Q: An arginine on one of the target's helices sits among leucines and other nonpolar side chains. What is this target, and what is the binder?

A: The target is an SCP-2 sterol transfer family protein from Jatrophihabitans endophyticus, possibly just one domain of it, and the binder is a nanobody. Every structure and binding effect here is a computer prediction, not a measurement.

Q: Then these are the starting sequences.

Target: MATVEECEDALHRLATRLSDNGEAAPRQARVRRTLSCTVRDLGVVFTGLLDDGKLTGIARASDPQAQVRLELGSDDLLELVDGSLRIGPALATGRVKVGAGVRDLLLLRSLL

Nanobody: EVQLVESGGGLVQTGGSLRLSCTASGSISRMDLMGWYRQVPGTQYELVAGILFGVLIGYEDSVKGRFTISRDNAKNTLYLQMNSLKPEDTGMYYCAGAEKGSPKLSWGQGTQVTVSS

Folding the sequences together gives this model.
């Protein structure tokens, strides 16, 4: 079970990784989207802005109308960010839940 | 590198159905993104339906409830079942996909779907 601070730090590391990525997604995946990330076991929500392949504006806040919505445990968030999470099985079992439109699949590919 | 070949397009009346198939030259189990794009003449390509990481499925709002994407790893084939077709569904349909770890999206040649009124 990770802490709120560790989860926030992980999201900032993800933001850095996405900025360094450069070439991950087609132009259609470089849309502007609001993000919410619910950390289930901690009962906190982080919000942010996905724009042009970058994640900015990470804050502890609530946005139930976010265009891209993630829900997962604190340990899974850290594993996702550091690349050790088996994302396919996690999605299949419901350990990670995602709410997004079809146009966001390419964006999600780069995020997850 | 991966070659994708579509089939199943054709002419159909409004309210009819078509099933598109897409066969891959390599294993589709190595592709973490597959989907169907369409281009209506004079418009941009749009992702109509997609499967990410083999499990996360999405549909464009205009086709929700009418189209179903699926894949069969044993047959190395991606499908698009299109029901209740409308004239506005007319366009060129492309199979597309990306291998895990690759930024490159591979495209098929397209198959024409024409829906008459």

With each chain numbered sequentially rather than by an antibody scheme, how do they meet?

A: The arginine is the target's Arg109. It forms a salt bridge with binder Asp32 in CDR1 and hydrogen bonds with the backbone of binder Glu99 and Ser102 in CDR3. The nanobody's CDR2 lays Leu52, Phe53, Val55 and Leu56 across a largely nonpolar surface that includes target Ile87, Leu91, Val98, Leu105 and Leu108. Framework Leu47 rests on target Val102.

Q: Does Leu33Ala, in CDR1, strengthen the binder's hold on the target?

A: Yes, predicted binding is stronger. The leucine lies against target Leu106 and Arg109, whereas alanine only grazes Arg109, and binder Phe53 now reaches that arginine too. Trimming the side chain may let its neighbors settle more comfortably around Arg109. This candidate becomes the working design.

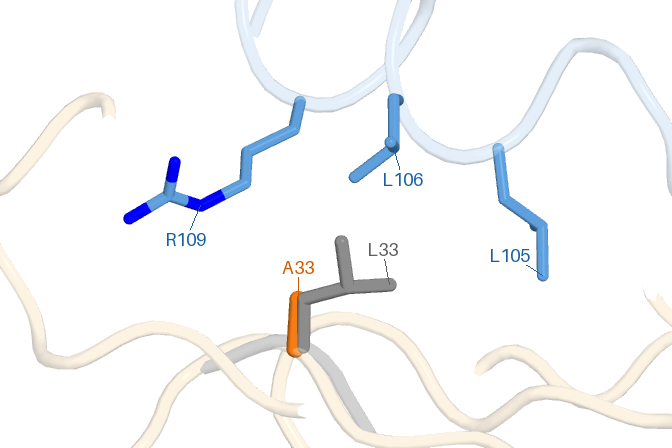
Leu33Ala near target Leu105, Leu106 and Arg109, with the old side chain gray, the new one orange and target residues blue. In every panel, a dashed line is a polar contact in that particular model; only those that persist from model to model count as bonds in the text.

Q: How would Leu52Met and Val55Pro in CDR2, together with Ala98Thr in CDR3, change engagement with the target?

A: They weaken predicted engagement greatly. In the working design, Leu52 nestles against target Leu105, Leu108 and Arg109, Val55 meets target Leu91, and Ala98 brushes Arg109. The candidate has no reliable modelled placement, so its contacts cannot be read. Proline could distort the loop, or methionine could fit poorly, but no single mutation can be blamed.

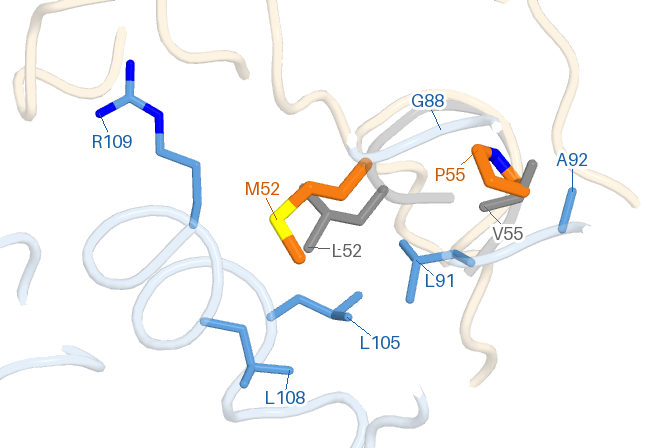
Leu52Met and Val55Pro with target Leu91, Ala92, Leu105, Leu108 and Arg109.

Q: Would Phe53Tyr, in CDR2, leave the nanobody binding any differently from the working design?

A: Yes, more weakly, by prediction. Both rings contact target Ile87, Leu91 and Leu112, but tyrosine trades packing against Arg109 for a hydrogen bond to that residue's backbone. In this setting, the bond may not repay the lost packing and the cost of taking a hydroxyl out of water. Phenylalanine stays.

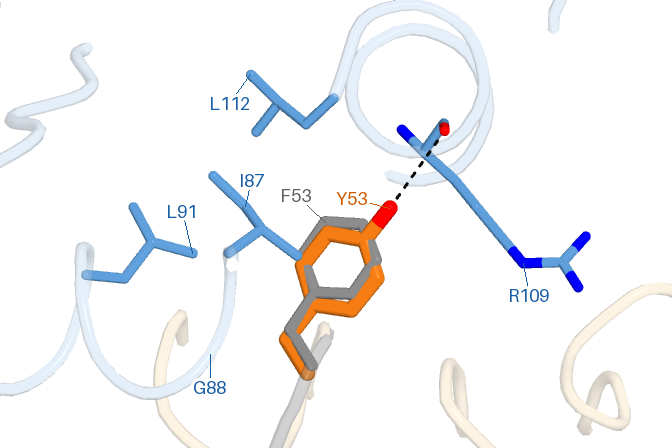
Phe53Tyr among target Ile87, Leu91, Arg109 and Leu112.

Q: Does the candidate with Leu105Tyr, in the binder's CDR3, show enhanced affinity?

A: No, its predicted affinity is much diminished. The leucine only skims target Leu106, while tyrosine presses on it and on target Ala24, Ala25 and Pro26. Binder Tyr37, Leu56 and Trp107 gain contacts as well, though binder Pro103 leaves target Ala24. The added contacts do not explain the drop, and they show that touching more of the target need not help.

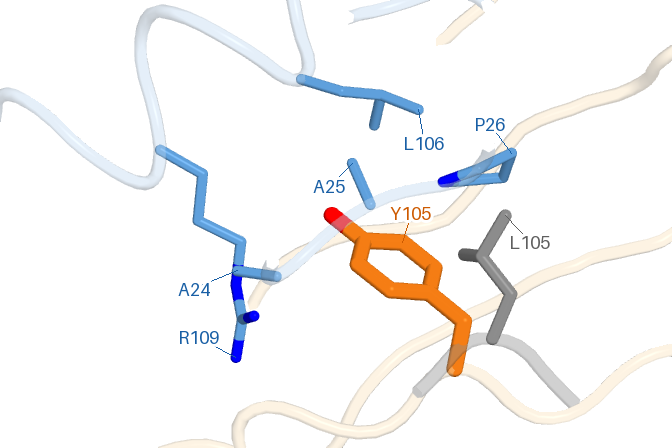
Binder Leu105Tyr beside target Ala24, Ala25, Pro26 and Leu106.

Q: Is the Leu56Ala candidate, changed in CDR2, worse at binding than the working design?

A: Yes, it is predicted to be far worse. Leu56 leans on Val98 in a target strand, and with alanine no dependable binding arrangement emerges. A methyl group is probably too short to cover this nonpolar patch.

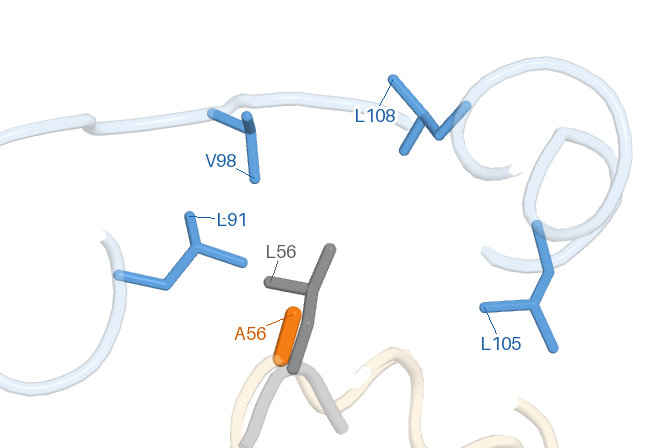
Leu56Ala with target Leu91, Val98, Leu105 and Leu108.

Q: Does Gly58Val, also in CDR2, strengthen the hold?

A: No, computed binding gets much weaker. Glycine makes only glancing contact with target Val102. Valine packs against it, but binder Pro103 loses target Ala24. The branched side chain may take up more room than is available and nudge the binder out of position.

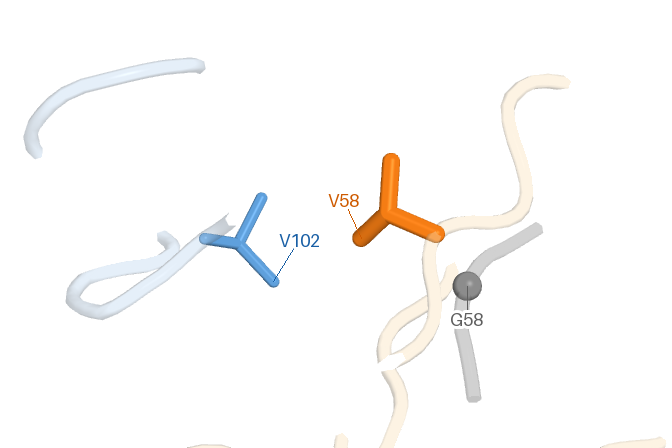
Gly58Val next to target Val102.

Q: How would Leu105Pro in the binder change engagement?

A: It sharply weakens predicted engagement. The leucine's light touch on target Leu106 gives way to no consistent contact, and binder Pro103 comes off target Ala24. That seems little to lose for so large an effect, so the leucine may also support the shape of CDR3.

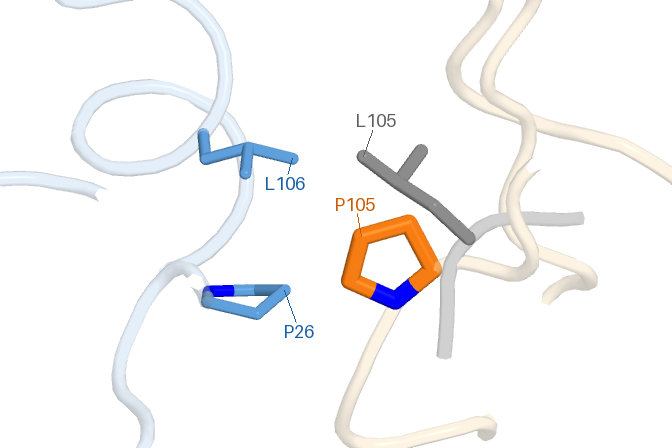
Binder Leu105Pro near target Pro26 and Leu106.

Q: Would Leu105Val, at the same binder position, make any difference?

A: Yes, the candidate is expected to bind far more weakly. Valine, shorter than leucine, keeps no lasting contact with target Leu106 or any other target residue. Being nonpolar is apparently not enough here, and leucine's particular length and shape seem to matter.

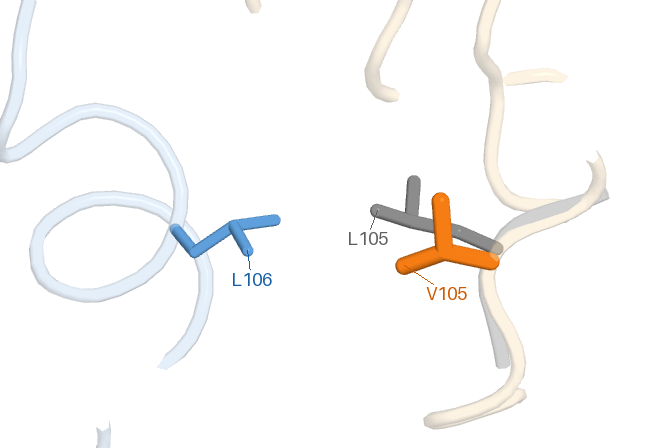
Binder Leu105Val near target Leu106.

Q: Does the Leu52Trp candidate show enhanced affinity over the working design?

A: No, predicted affinity falls steeply. Leucine fits against target Leu105, Leu108 and Arg109 in the middle of the site, while the tryptophan candidate cannot be placed with confidence. The spot is probably shaped closely around leucine, leaving no room for a rigid double ring.

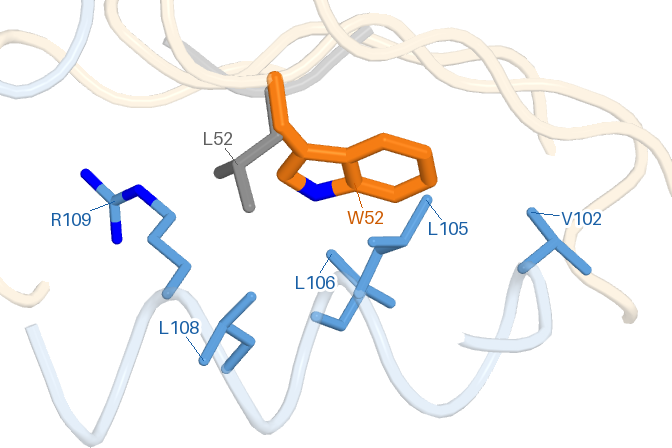
Leu52Trp with target Leu105, Leu108 and Arg109.

Q: Is the candidate with Pro103Glu, in CDR3, worse at binding?

A: Yes, it is worse in the prediction. Proline rests on target Ala24, whereas glutamate just brushes target Glu23 and Ala25. Putting one negative charge near another may be unfavorable, and the loop also gives up proline's stiffness.

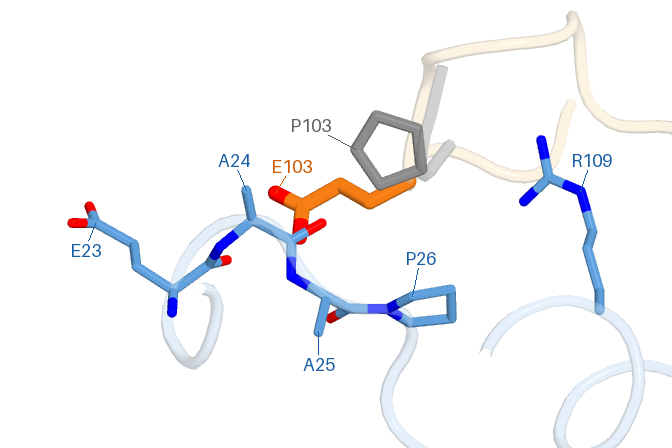
Pro103Glu beside target Glu23, Ala24 and Ala25.

Q: Does Phe53Ile strengthen the binder's grip?

A: No, predicted binding gets far weaker. The phenylalanine spans target Ile87, Leu91, Arg109 and Leu112, and with isoleucine the model finds no convincing complex. Tyrosine at least preserves most of those contacts, which suggests that this patch needs the breadth of an aromatic ring.

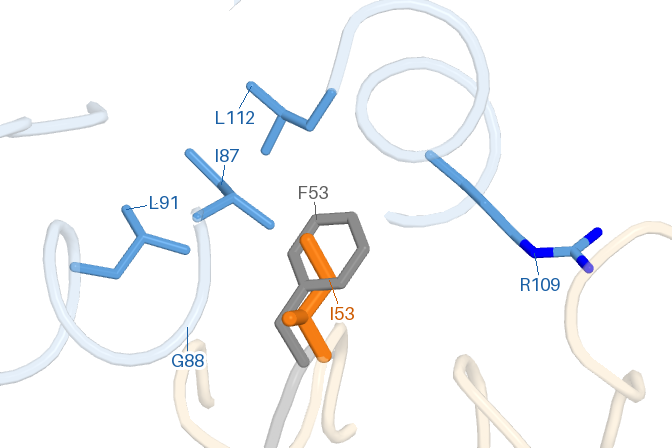
Phe53Ile with target Ile87, Leu91, Arg109 and Leu112.

Q: How would Tyr59Arg, in CDR2, change engagement?

A: It weakens computed engagement by a wide margin. Tyrosine grazes target Val102, and arginine does little more, grazing Gly101 as well, but the whole binder shifts. Binder Ala33 gains target Leu105, and binder Tyr37 packs and hydrogen bonds with target Asp104. Meanwhile binder Leu47, Phe53 and Pro103 lose target Val102, Arg109 and Ala24, respectively. The tyrosine may help maintain the binding orientation despite touching so little.

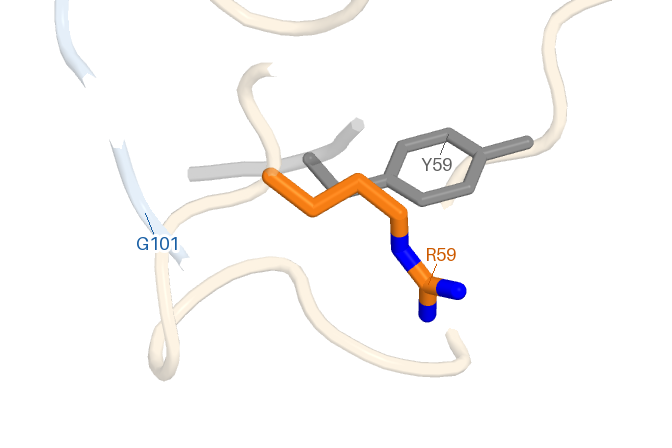
Tyr59Arg near target Gly101, with the old binder laid onto the new pose.

Q: Would Leu56Trp leave the nanobody binding any differently?

A: Yes, it is predicted to bind more strongly. Leucine lies against target Val98, while tryptophan covers Val98, Ala100, Leu105 and Leu108 on the target and hydrogen bonds to the Val98 backbone. Binder Pro103 loses target Ala24, so that contact appears dispensable. Taken with the alanine result, this suggests a roomy hollow that rewards a large nonpolar ring, whose NH can also find a partner. This candidate is the new working design.

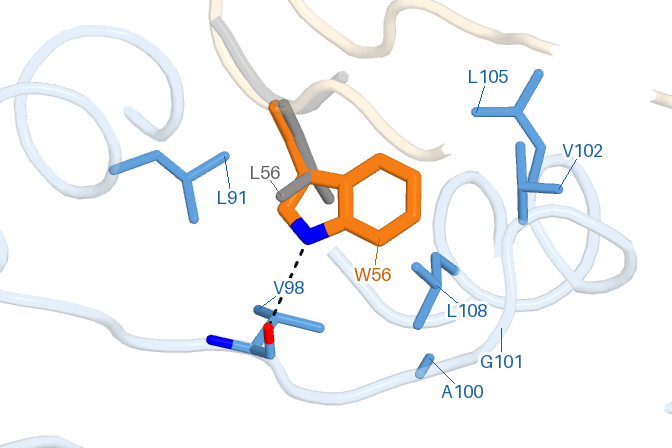
Leu56Trp against target Val98, Ala100, Leu105 and Leu108.

Q: Does the candidate with Ser102Tyr, in CDR3, show enhanced affinity over that design?

A: No, predicted affinity is comparable. Either residue hydrogen bonds to target Arg109 through its backbone, which probably explains why the side chain matters little. Serine is kept.

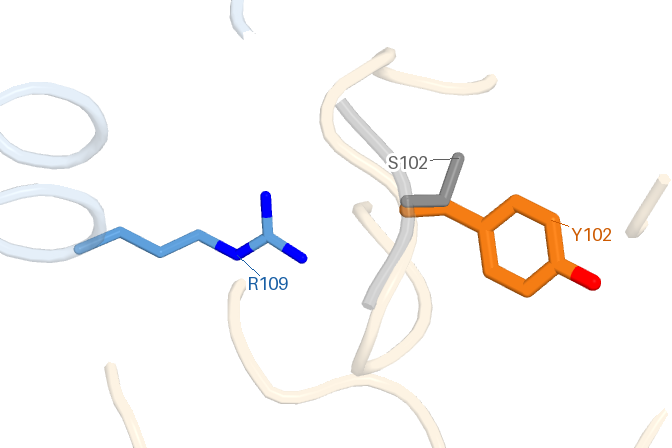
Ser102Tyr beside target Arg109.

Q: Is the candidate with binder Leu105Phe worse at binding than the working design?

A: Yes, it is expected to be worse. Phenylalanine makes fuller contact with target Leu106 than leucine does, but binder Trp56 loses its packing on the target's Leu105. A gain at one spot may be disturbing the fit at another. With smaller and larger replacements both faring worse, leucine stays.

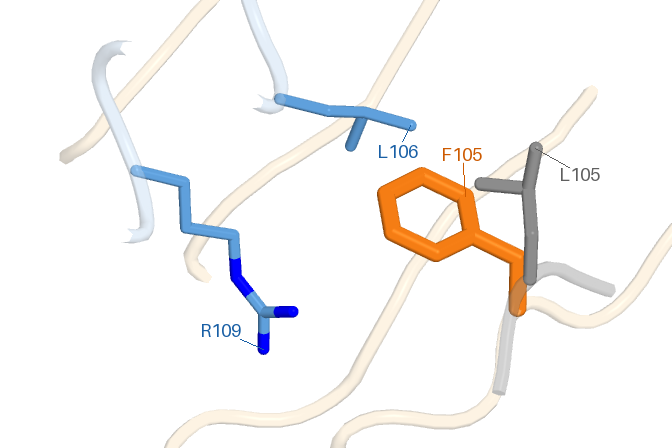
Binder Leu105Phe near target Leu106 and Arg109.

Q: Do Phe53Tyr, Gly58Ala and Ala98Ile together strengthen the hold?

A: Yes, they strengthen predicted binding, and all three enter the working design. Tyr53 keeps the ring contacts with target Ile87, Leu91 and Leu112 but no longer packs on Arg109. Ala58 sits against target Val102, which glycine hardly reaches. Ile98 contacts target Leu106 and Arg109, where alanine only brushes the arginine. Binder Ala33 also gains target Leu105, and binder Pro103 regains target Ala24.

Alanine may fill a gap too small for valine, and isoleucine may make up the packing around Arg109, but no mutation can be credited separately. Phe53Tyr alone lowers predicted binding in an earlier design, so here it could be helping or merely tolerated.

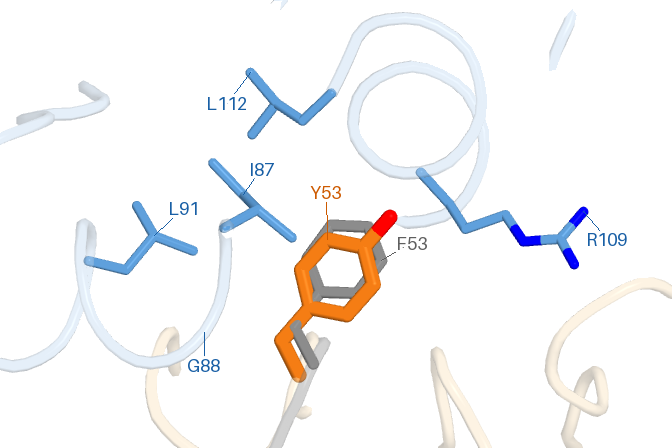
Phe53Tyr with target Ile87, Leu91, Arg109 and Leu112.

Q: Which design is best overall?

A: That last candidate, which carries Leu33Ala, Phe53Tyr, Leu56Trp, Gly58Ala and Ala98Ile. Its predicted binding is far better than the starting nanobody's, and its interface is modelled with confidence.

Final sequence: EVQLVESGGGLVQTGGSLRLSCTASGSISRMDAMGWYRQVPGTQYELVAGILYGVWIAYEDSVKGRFTISRDNAKNTLYLQMNSLKPEDTGMYYCAGIEKGSPKLSWGQGTQVTVSS

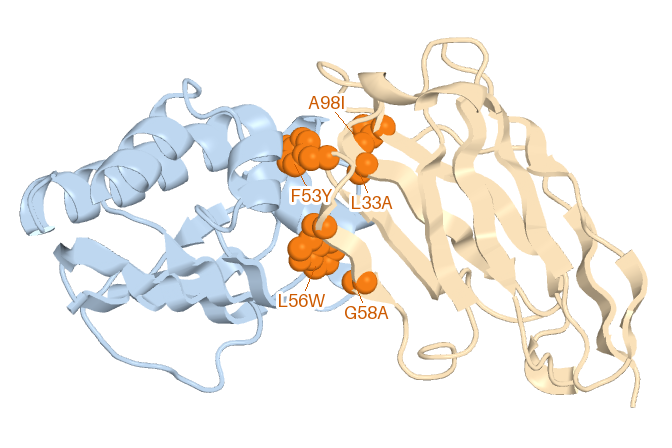
The whole final complex, with the target pale blue, the binder pale orange and the side chains that differ from the start as orange spheres.

Q: What does this target want from a binder?

A: The predictions favor close nonpolar packing around a polar anchor at target Arg109. That arginine pairs with binder Asp32 and the backbone of binder residues 99 and 102, while a small residue suits binder position 33. CDR2 covers the nonpolar surface, with leucine at 52 against target Leu105 and Leu108, an aromatic ring at 53 against target Ile87, Leu91 and Leu112, and tryptophan at 56 reaching target Val98 and its backbone. Alanine at binder 58 and isoleucine at binder 98 are favored as part of a combination. Binder Tyr59, Pro103 and Leu105 are best retained, modest as their contacts are.

The predictions argue against tryptophan at binder position 52, isoleucine at 53, alanine at 56, valine at 58, arginine at 59, glutamate at 103, and tyrosine, phenylalanine, proline or valine at 105. Extra bulk appears to pay only where there is room for it without disturbing the rest of the fit.